The binder, a nanobody, covers a largely helical surface on a P-II family nitrogen regulator from a Gammaproteobacteria bacterium. The site also takes in part of the target's C-terminal tail.

Target sequence: MTIKRITAIVPVDMLETLERDLRRCGVPGVTVEPVQGYGKHPNYFRRDLMQNNARVILYAAAQRVDAIVAALVAGARAAGADAGILSVESIERLVSLADGRDVDASSLEQTE

Starting binder: EVQLVESGGGLVQAGGSLRLSCVASGINADLEAVAWYRQPPGNERDWVATILGEYAVEADSVKGRFTVSRDNAKNTLYLQMNSLEPEDTATYYCWDQSRNIWGQGTLVTVSS

A model of the two together, with the target as the first chain:
């Protein structure tokens, strides 16, 4: 059983769309971190040209990754996104601090 | 609870076509975030296509030959498979991503 970490760096105005689409995909939770960076769209109102972005981190079972990535890309394109990146990384171990147990892939599904 | 039932599989000659159906039933059944996966004999499940809200996305390996669609009035997800090849032989599964519910699968065999 394999767990992957998906990390997306997107403009902050895309965050609501990204979170909605992840919820639809059954992702139970994400971590959001404000970040700054420069690239294709510098912020010329700042001396350092930095743009405010969001770093969104989530974990998913490997078998879900292709479907999640395809859905996030489709959602971003429909929202008019022309910036942002997403990476997928393998995770050796994921542990819940609440109970000290390894997280298995089935516990990463959203439950309502 | 929601249940998914696939149908439409069978034996077909290379170059032929099949249309798979996946009917969702149960309380609060919907097809907002659902996918087709396939499992070739002796292999792991591979993602084939996804519906997320109004987005429809097919994997690159089947793009142009397979089309995913949905009929919300019938709570039915479809996979139209054209130009079938022997390597398309697999058990095809419907998957509700938001609830992590799988159908029991329908076998597609493509003979040369």

All structures and changes in binding described here are computed, not measured. Numbering runs sequentially along each chain, without an antibody scheme, and residues are the binder's unless marked as the target's. Each variant is compared with its parent, the best design so far.

In which direction does affinity move with A33E and S98T?

Prediction: Sharply downward. In the parent, Ala33 of CDR1 rests against target Arg24, while Ser98 of CDR3 only grazes the target. The variant cannot be placed reliably, so its contacts offer no explanation.

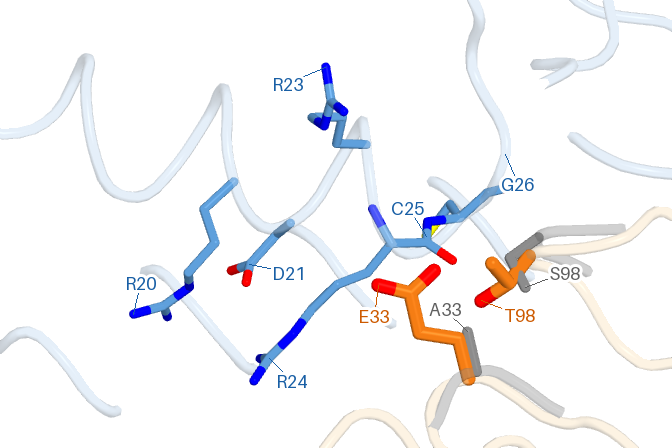
A33E and S98T laid onto the parent's pose near target Arg24 and Cys25, with old side chains gray, new ones orange and target residues blue. Each close-up shows one of several predicted models, with close polar atoms joined by dashes; the discussion ignores those that don't recur across predictions.

Does Q97M disrupt association with the target?

Prediction: No, it greatly promotes association. Gln97 in CDR3 touches target Cys25 and makes a backbone hydrogen bond to target Arg64. Methionine keeps both and also reaches target Ala67 and Ile68, suggesting that a flexible, nonpolar chain suits this hydrophobic patch. This variant becomes the parent.

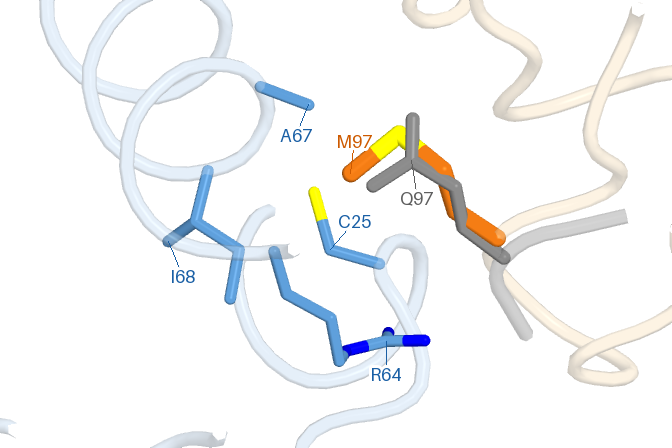
Q97M with target Cys25, Arg64, Ala67 and Ile68.

How does binding shift, if at all, with Y55F and S98K?

Prediction: It shifts upward. In CDR2, the ring at 55 stays against target Ala74 and Ala78, trading target Gly75 for Arg77. Lys98 lies against target Arg24, which serine only brushed, and their backbones form a hydrogen bond. Either substitution could be responsible, and both are carried forward.

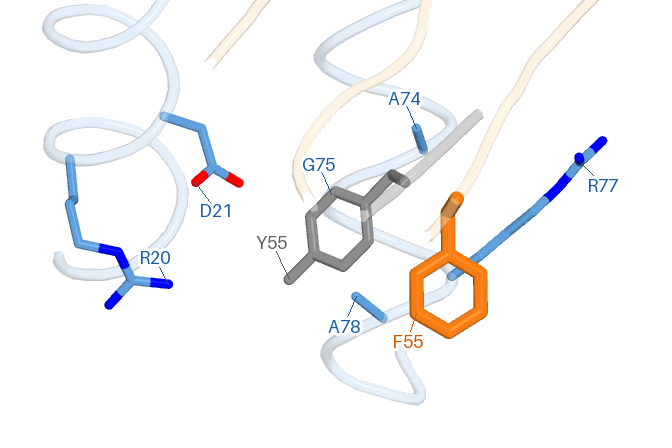
Y55F with target Ala74, Gly75, Arg77 and Ala78.

Would N28G count as an affinity-maturing substitution?

Prediction: No, affinity stays about flat. Neither asparagine nor glycine makes lasting contact with the target from this CDR1 position, and the parent is kept.

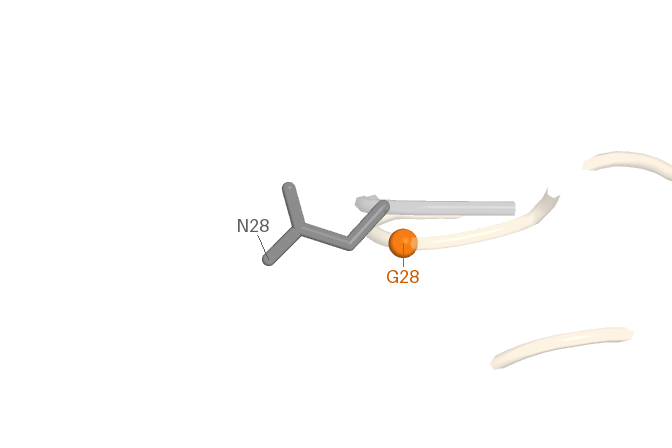
N28G, with no target residue near enough to draw.

Is the combined effect of T50D, F55Y and A56N enhancing, neutral or detrimental?

Prediction: Strongly detrimental. The parent's Thr50, in CDR2, hydrogen-bonds to the backbone of target Ala67 and sits against target Ala70 and Ala71, while Ala56 skims target Arg77. No dependable pose emerges. Tyr55 is tolerated in earlier designs, so burying a charge at 50 is a plausible but unproven cause.

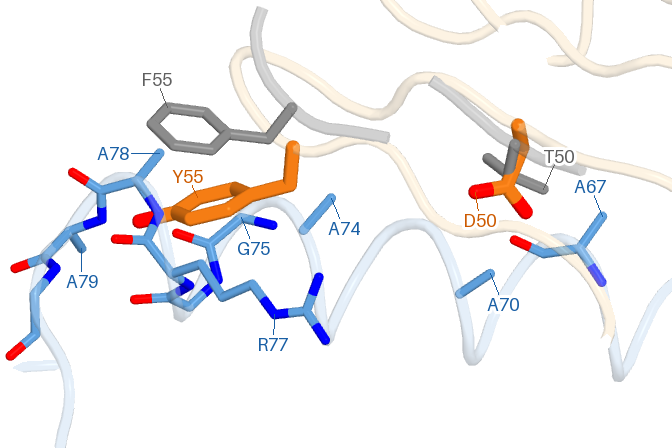
F55Y and T50D laid onto the parent's pose near target Ala67, Ala70, Ala74 and Arg77.

Weaker or stronger: the binder with T50A?

Prediction: Much weaker. Alanine has no hydroxyl to bond with the backbone of target Ala67, and it gives up the packing against target Ala70 and Ala71. The binder shifts, and Leu52 leaves target Asp21 and Arg24. Thr50 appears to anchor the pose.

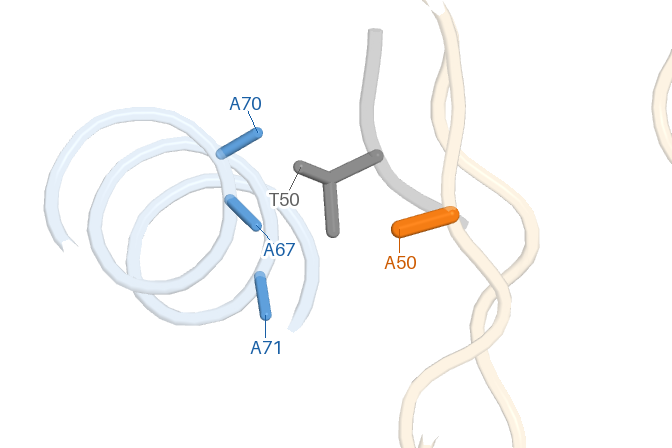
T50A with target Ala67, Ala70 and Ala71.

Which way does affinity move with L52S and R99E?

Prediction: Downward. Leu52 in CDR2 lies against target Asp21, Arg24 and Ala71. Serine hydrogen-bonds to that arginine but packs only against the alanine, and Thr50 loses its hydrogen bond. In CDR3, Glu99 drops a faint contact with the target's tail. Reduced packing at 52 may be the main cost, though neither substitution is tested alone.

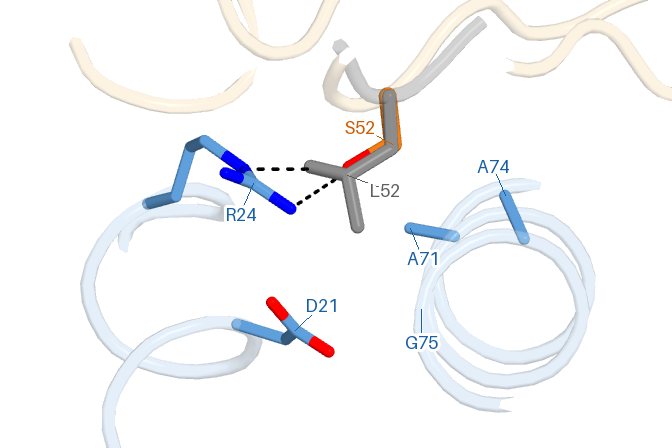
L52S with target Asp21, Arg24 and Ala71.

Do F55M and V57N disrupt association?

Prediction: Yes, association is weakened. Met55 loses the ring's contact with target Arg77. Val57 in CDR2 spans target Ala70, Val73 and Ala74, whereas asparagine reaches only the first. A polar amide is probably a poor match for that nonpolar helix face, although both losses may matter.

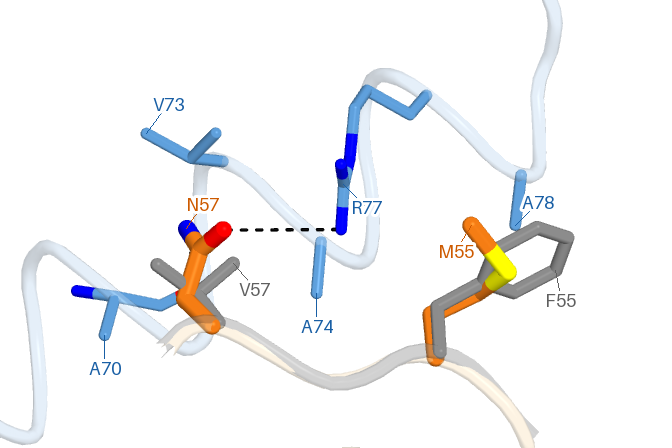
V57N and F55M with target Ala70, Val73, Ala74 and Arg77.

What shift in binding, if any, comes with F55R and K98R?

Prediction: A downward one. Arg55 forms a salt bridge with target Asp21 but also brings its positive charge close to target Arg24. Arg98 lacks lysine's backbone bond to that same arginine, and the Thr50 hydrogen bond disappears. Together these costs seem to outweigh the new ion pair.

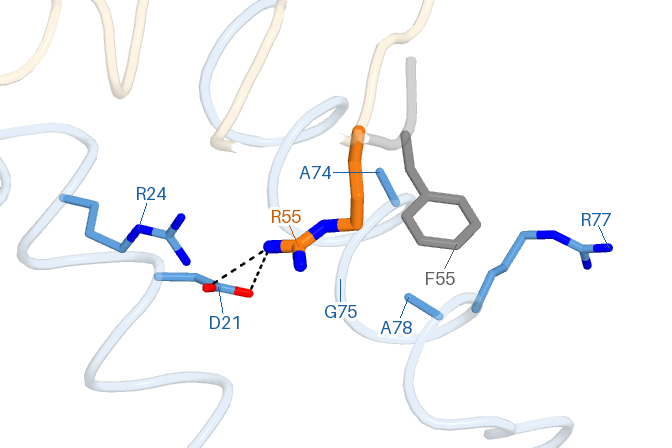
F55R with target Asp21, Arg24, Ala74 and Gly75.

Would T50R, F55G and A56N together mature affinity?

Prediction: No, they erode it severely. The variant has no trustworthy pose. Arginine may be too large for threonine's place against the target helix, and glycine removes the ring that covered target Ala74, Arg77 and Ala78, but the three effects cannot be separated.

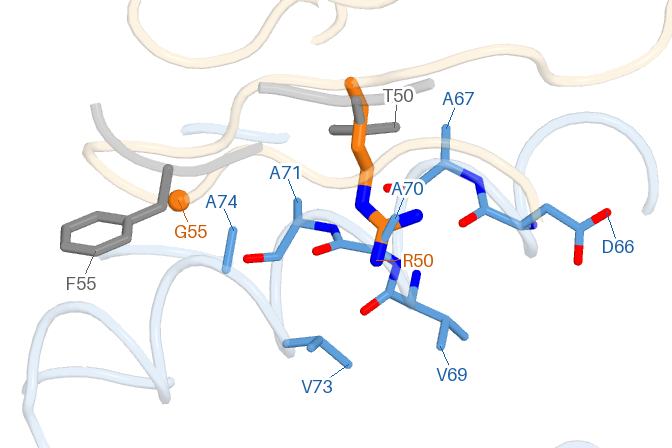
T50R and F55G laid onto the parent's pose near target Ala67, Ala70, Ala71 and Ala74.

How would you classify W95D with K98Y: enhancing, neutral or detrimental?

Prediction: Highly detrimental. Trp95 in CDR3 covers target Arg64 and Ala67, while aspartate holds no stable contact. Tyr98 touches target Arg24 and Cys25 but lacks the backbone bond. The salt bridge from Glu32 to target Arg24 and the Thr50 hydrogen bond also vanish. Losing the broad indole surface probably contributes.

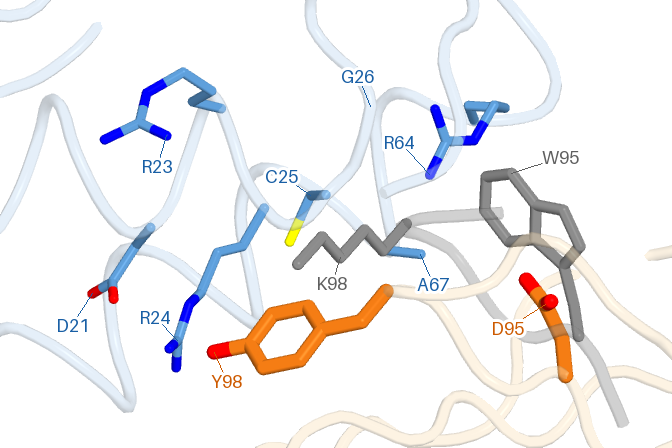
K98Y and W95D with target Arg24, Cys25, Arg64 and Ala67.

Is binding weaker or stronger with A35F, L52N and N100F?

Prediction: Far weaker. In the parent, Ala35 of CDR1 just reaches target Ala67, and Asn100 of CDR3 hydrogen-bonds to target Arg64 and Glu109. With no reliable pose for the variant, crowding at 35, poorer packing at 52 and lost hydrogen bonds at 100 all remain possible causes.

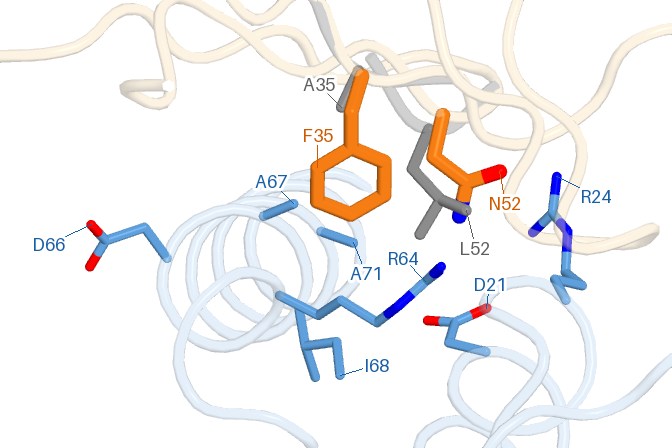
L52N and A35F laid onto the parent's pose near target Asp21, Arg24 and Ala67.

Where does affinity go with L52Y?

Prediction: Essentially nowhere. Tyrosine keeps leucine's partners, adds a hydrogen bond to target Asp21 and reaches target Ala74 and Gly75, while Val57 loses its contact with that alanine. A larger residue appears to fit, but the extra contacts bring no clear gain, and the parent stays.

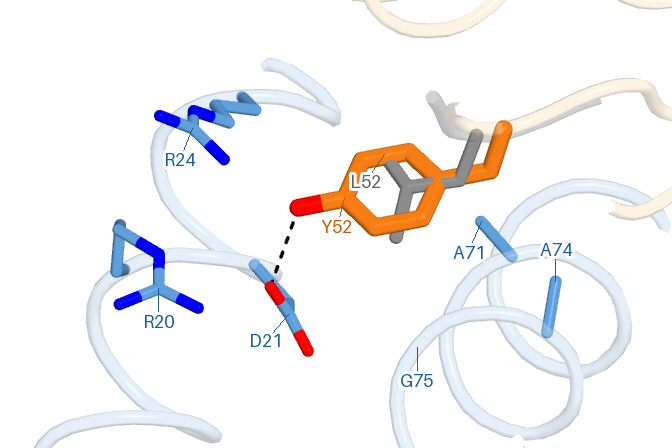
L52Y with target Asp21, Arg24, Ala71, Ala74 and Gly75.

Is association disrupted by G53D, E54D and F55N?

Prediction: No, it is promoted. Gly53 in CDR2 scarcely meets target Arg24, whereas aspartate forms a salt bridge with it. Position 54 has no lasting contact before or after. Asn55 retains only target Ala74, and Leu52 loses target Ala71. The new charge pair plausibly offsets the lost packing, though no variant isolates it. All three substitutions enter the parent.

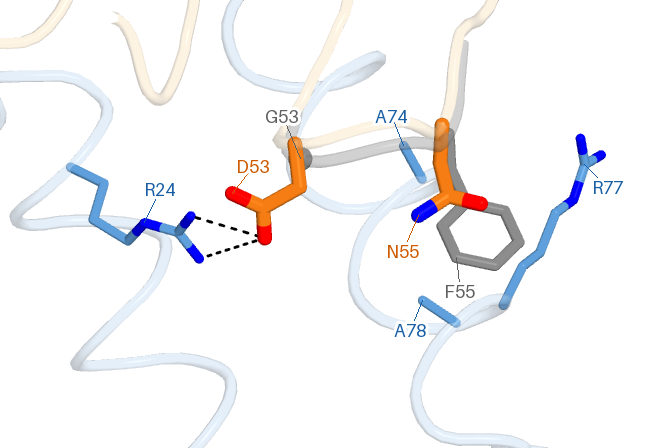
F55N and G53D with target Arg24, Ala74, Arg77 and Ala78.

Does binding shift with A35V, and if so, how?

Prediction: It shifts downward. Valine presses against target Ala67, which alanine only grazed. However, framework Tyr37 loses its packing against target Gln63 and Ala67, and Asn100 loses its hydrogen bond to target Arg64. The added bulk may prop the surfaces apart.

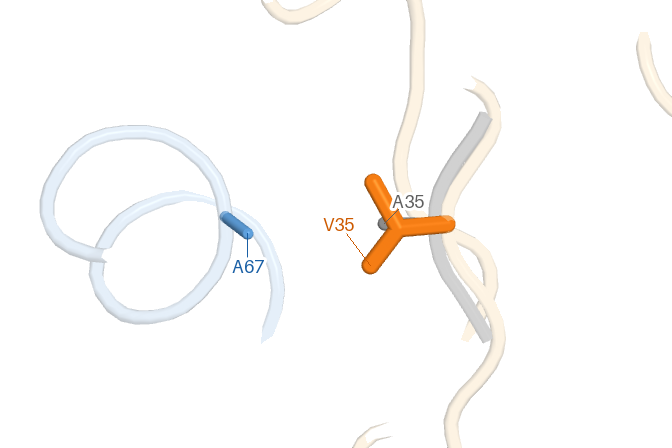
A35V with target Ala67.

Is A33Y an affinity-maturing substitution?

Prediction: No, it erodes affinity greatly. Tyrosine keeps alanine's contact with target Cys25 and hydrogen-bonds to the backbone of target Ala67 and Ala71. Meanwhile, Thr50 loses its own bond to target Ala67, and Trp95 no longer rests on that residue. The ring seems to displace better interactions than it supplies.

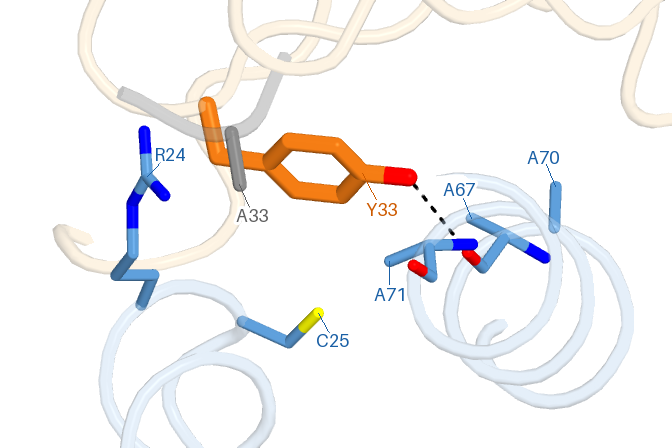
A33Y with target Cys25, Ala67 and Ala71.

Enhancing, neutral or detrimental: A35K with N55L?

Prediction: Strongly detrimental. The parent's Ala35 lies close to target Ala67, and Asn55 touches target Ala74. The variant finds no convincing pose. Since even valine is unfavorable at 35, the long, charged lysine is the likelier cause.

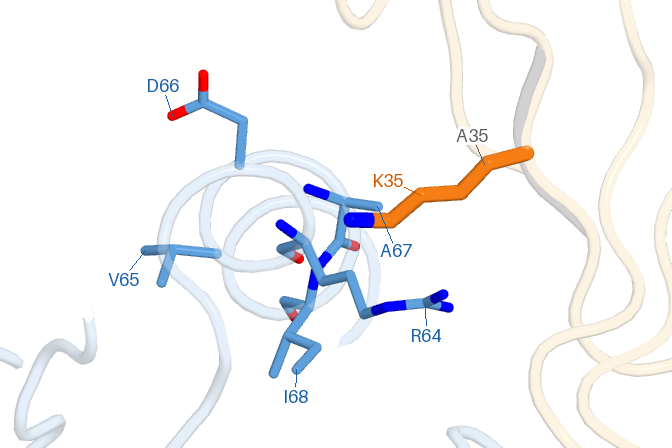
A35K laid onto the parent's pose near target Arg64, Asp66 and Ala67.

The best design overall carries G53D, E54D, Y55N (by way of phenylalanine), Q97M and S98K. It is predicted to bind far better than the starting nanobody, and its interface is modelled with confidence.

Final binder: EVQLVESGGGLVQAGGSLRLSCVASGINADLEAVAWYRQPPGNERDWVATILDDNAVEADSVKGRFTVSRDNAKNTLYLQMNSLEPEDTATYYCWDMKRNIWGQGTLVTVSS

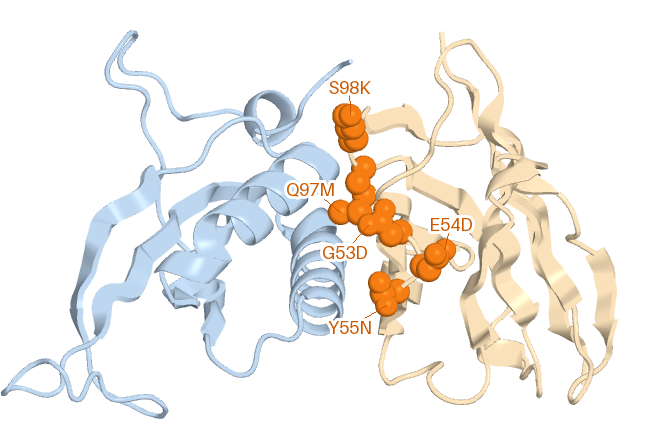
The final complex, with the target pale blue, the binder pale orange and side chains that differ from the start as orange spheres.

Against this target, the predictions favor nonpolar cover for its alanine-rich helix. Met97, the only substitution to bring a gain when tested alone, reaches target Cys25, Ala67 and Ile68. Trp95, Val57 and the unvaried framework residues Tyr37 and Trp47 extend that cover. Position 50 does best with threonine, which both packs against the helix and hydrogen-bonds to its backbone.

Around target Arg24, the favored design places acidic side chains at 32 and 53 and makes a backbone hydrogen bond from Lys98. Asn100 supplies a polar partner for target Arg64 and Glu109. Position 52 accepts leucine or tyrosine, and 55 need not be aromatic in the final CDR2.

The predictions argue for keeping alanine at 33 and 35, where added bulk costs neighboring interactions. Less certainly, because these substitutions come in combinations, they disfavor small polar residues at 52, 57 and 95, and a positive charge at 55 near target Arg24.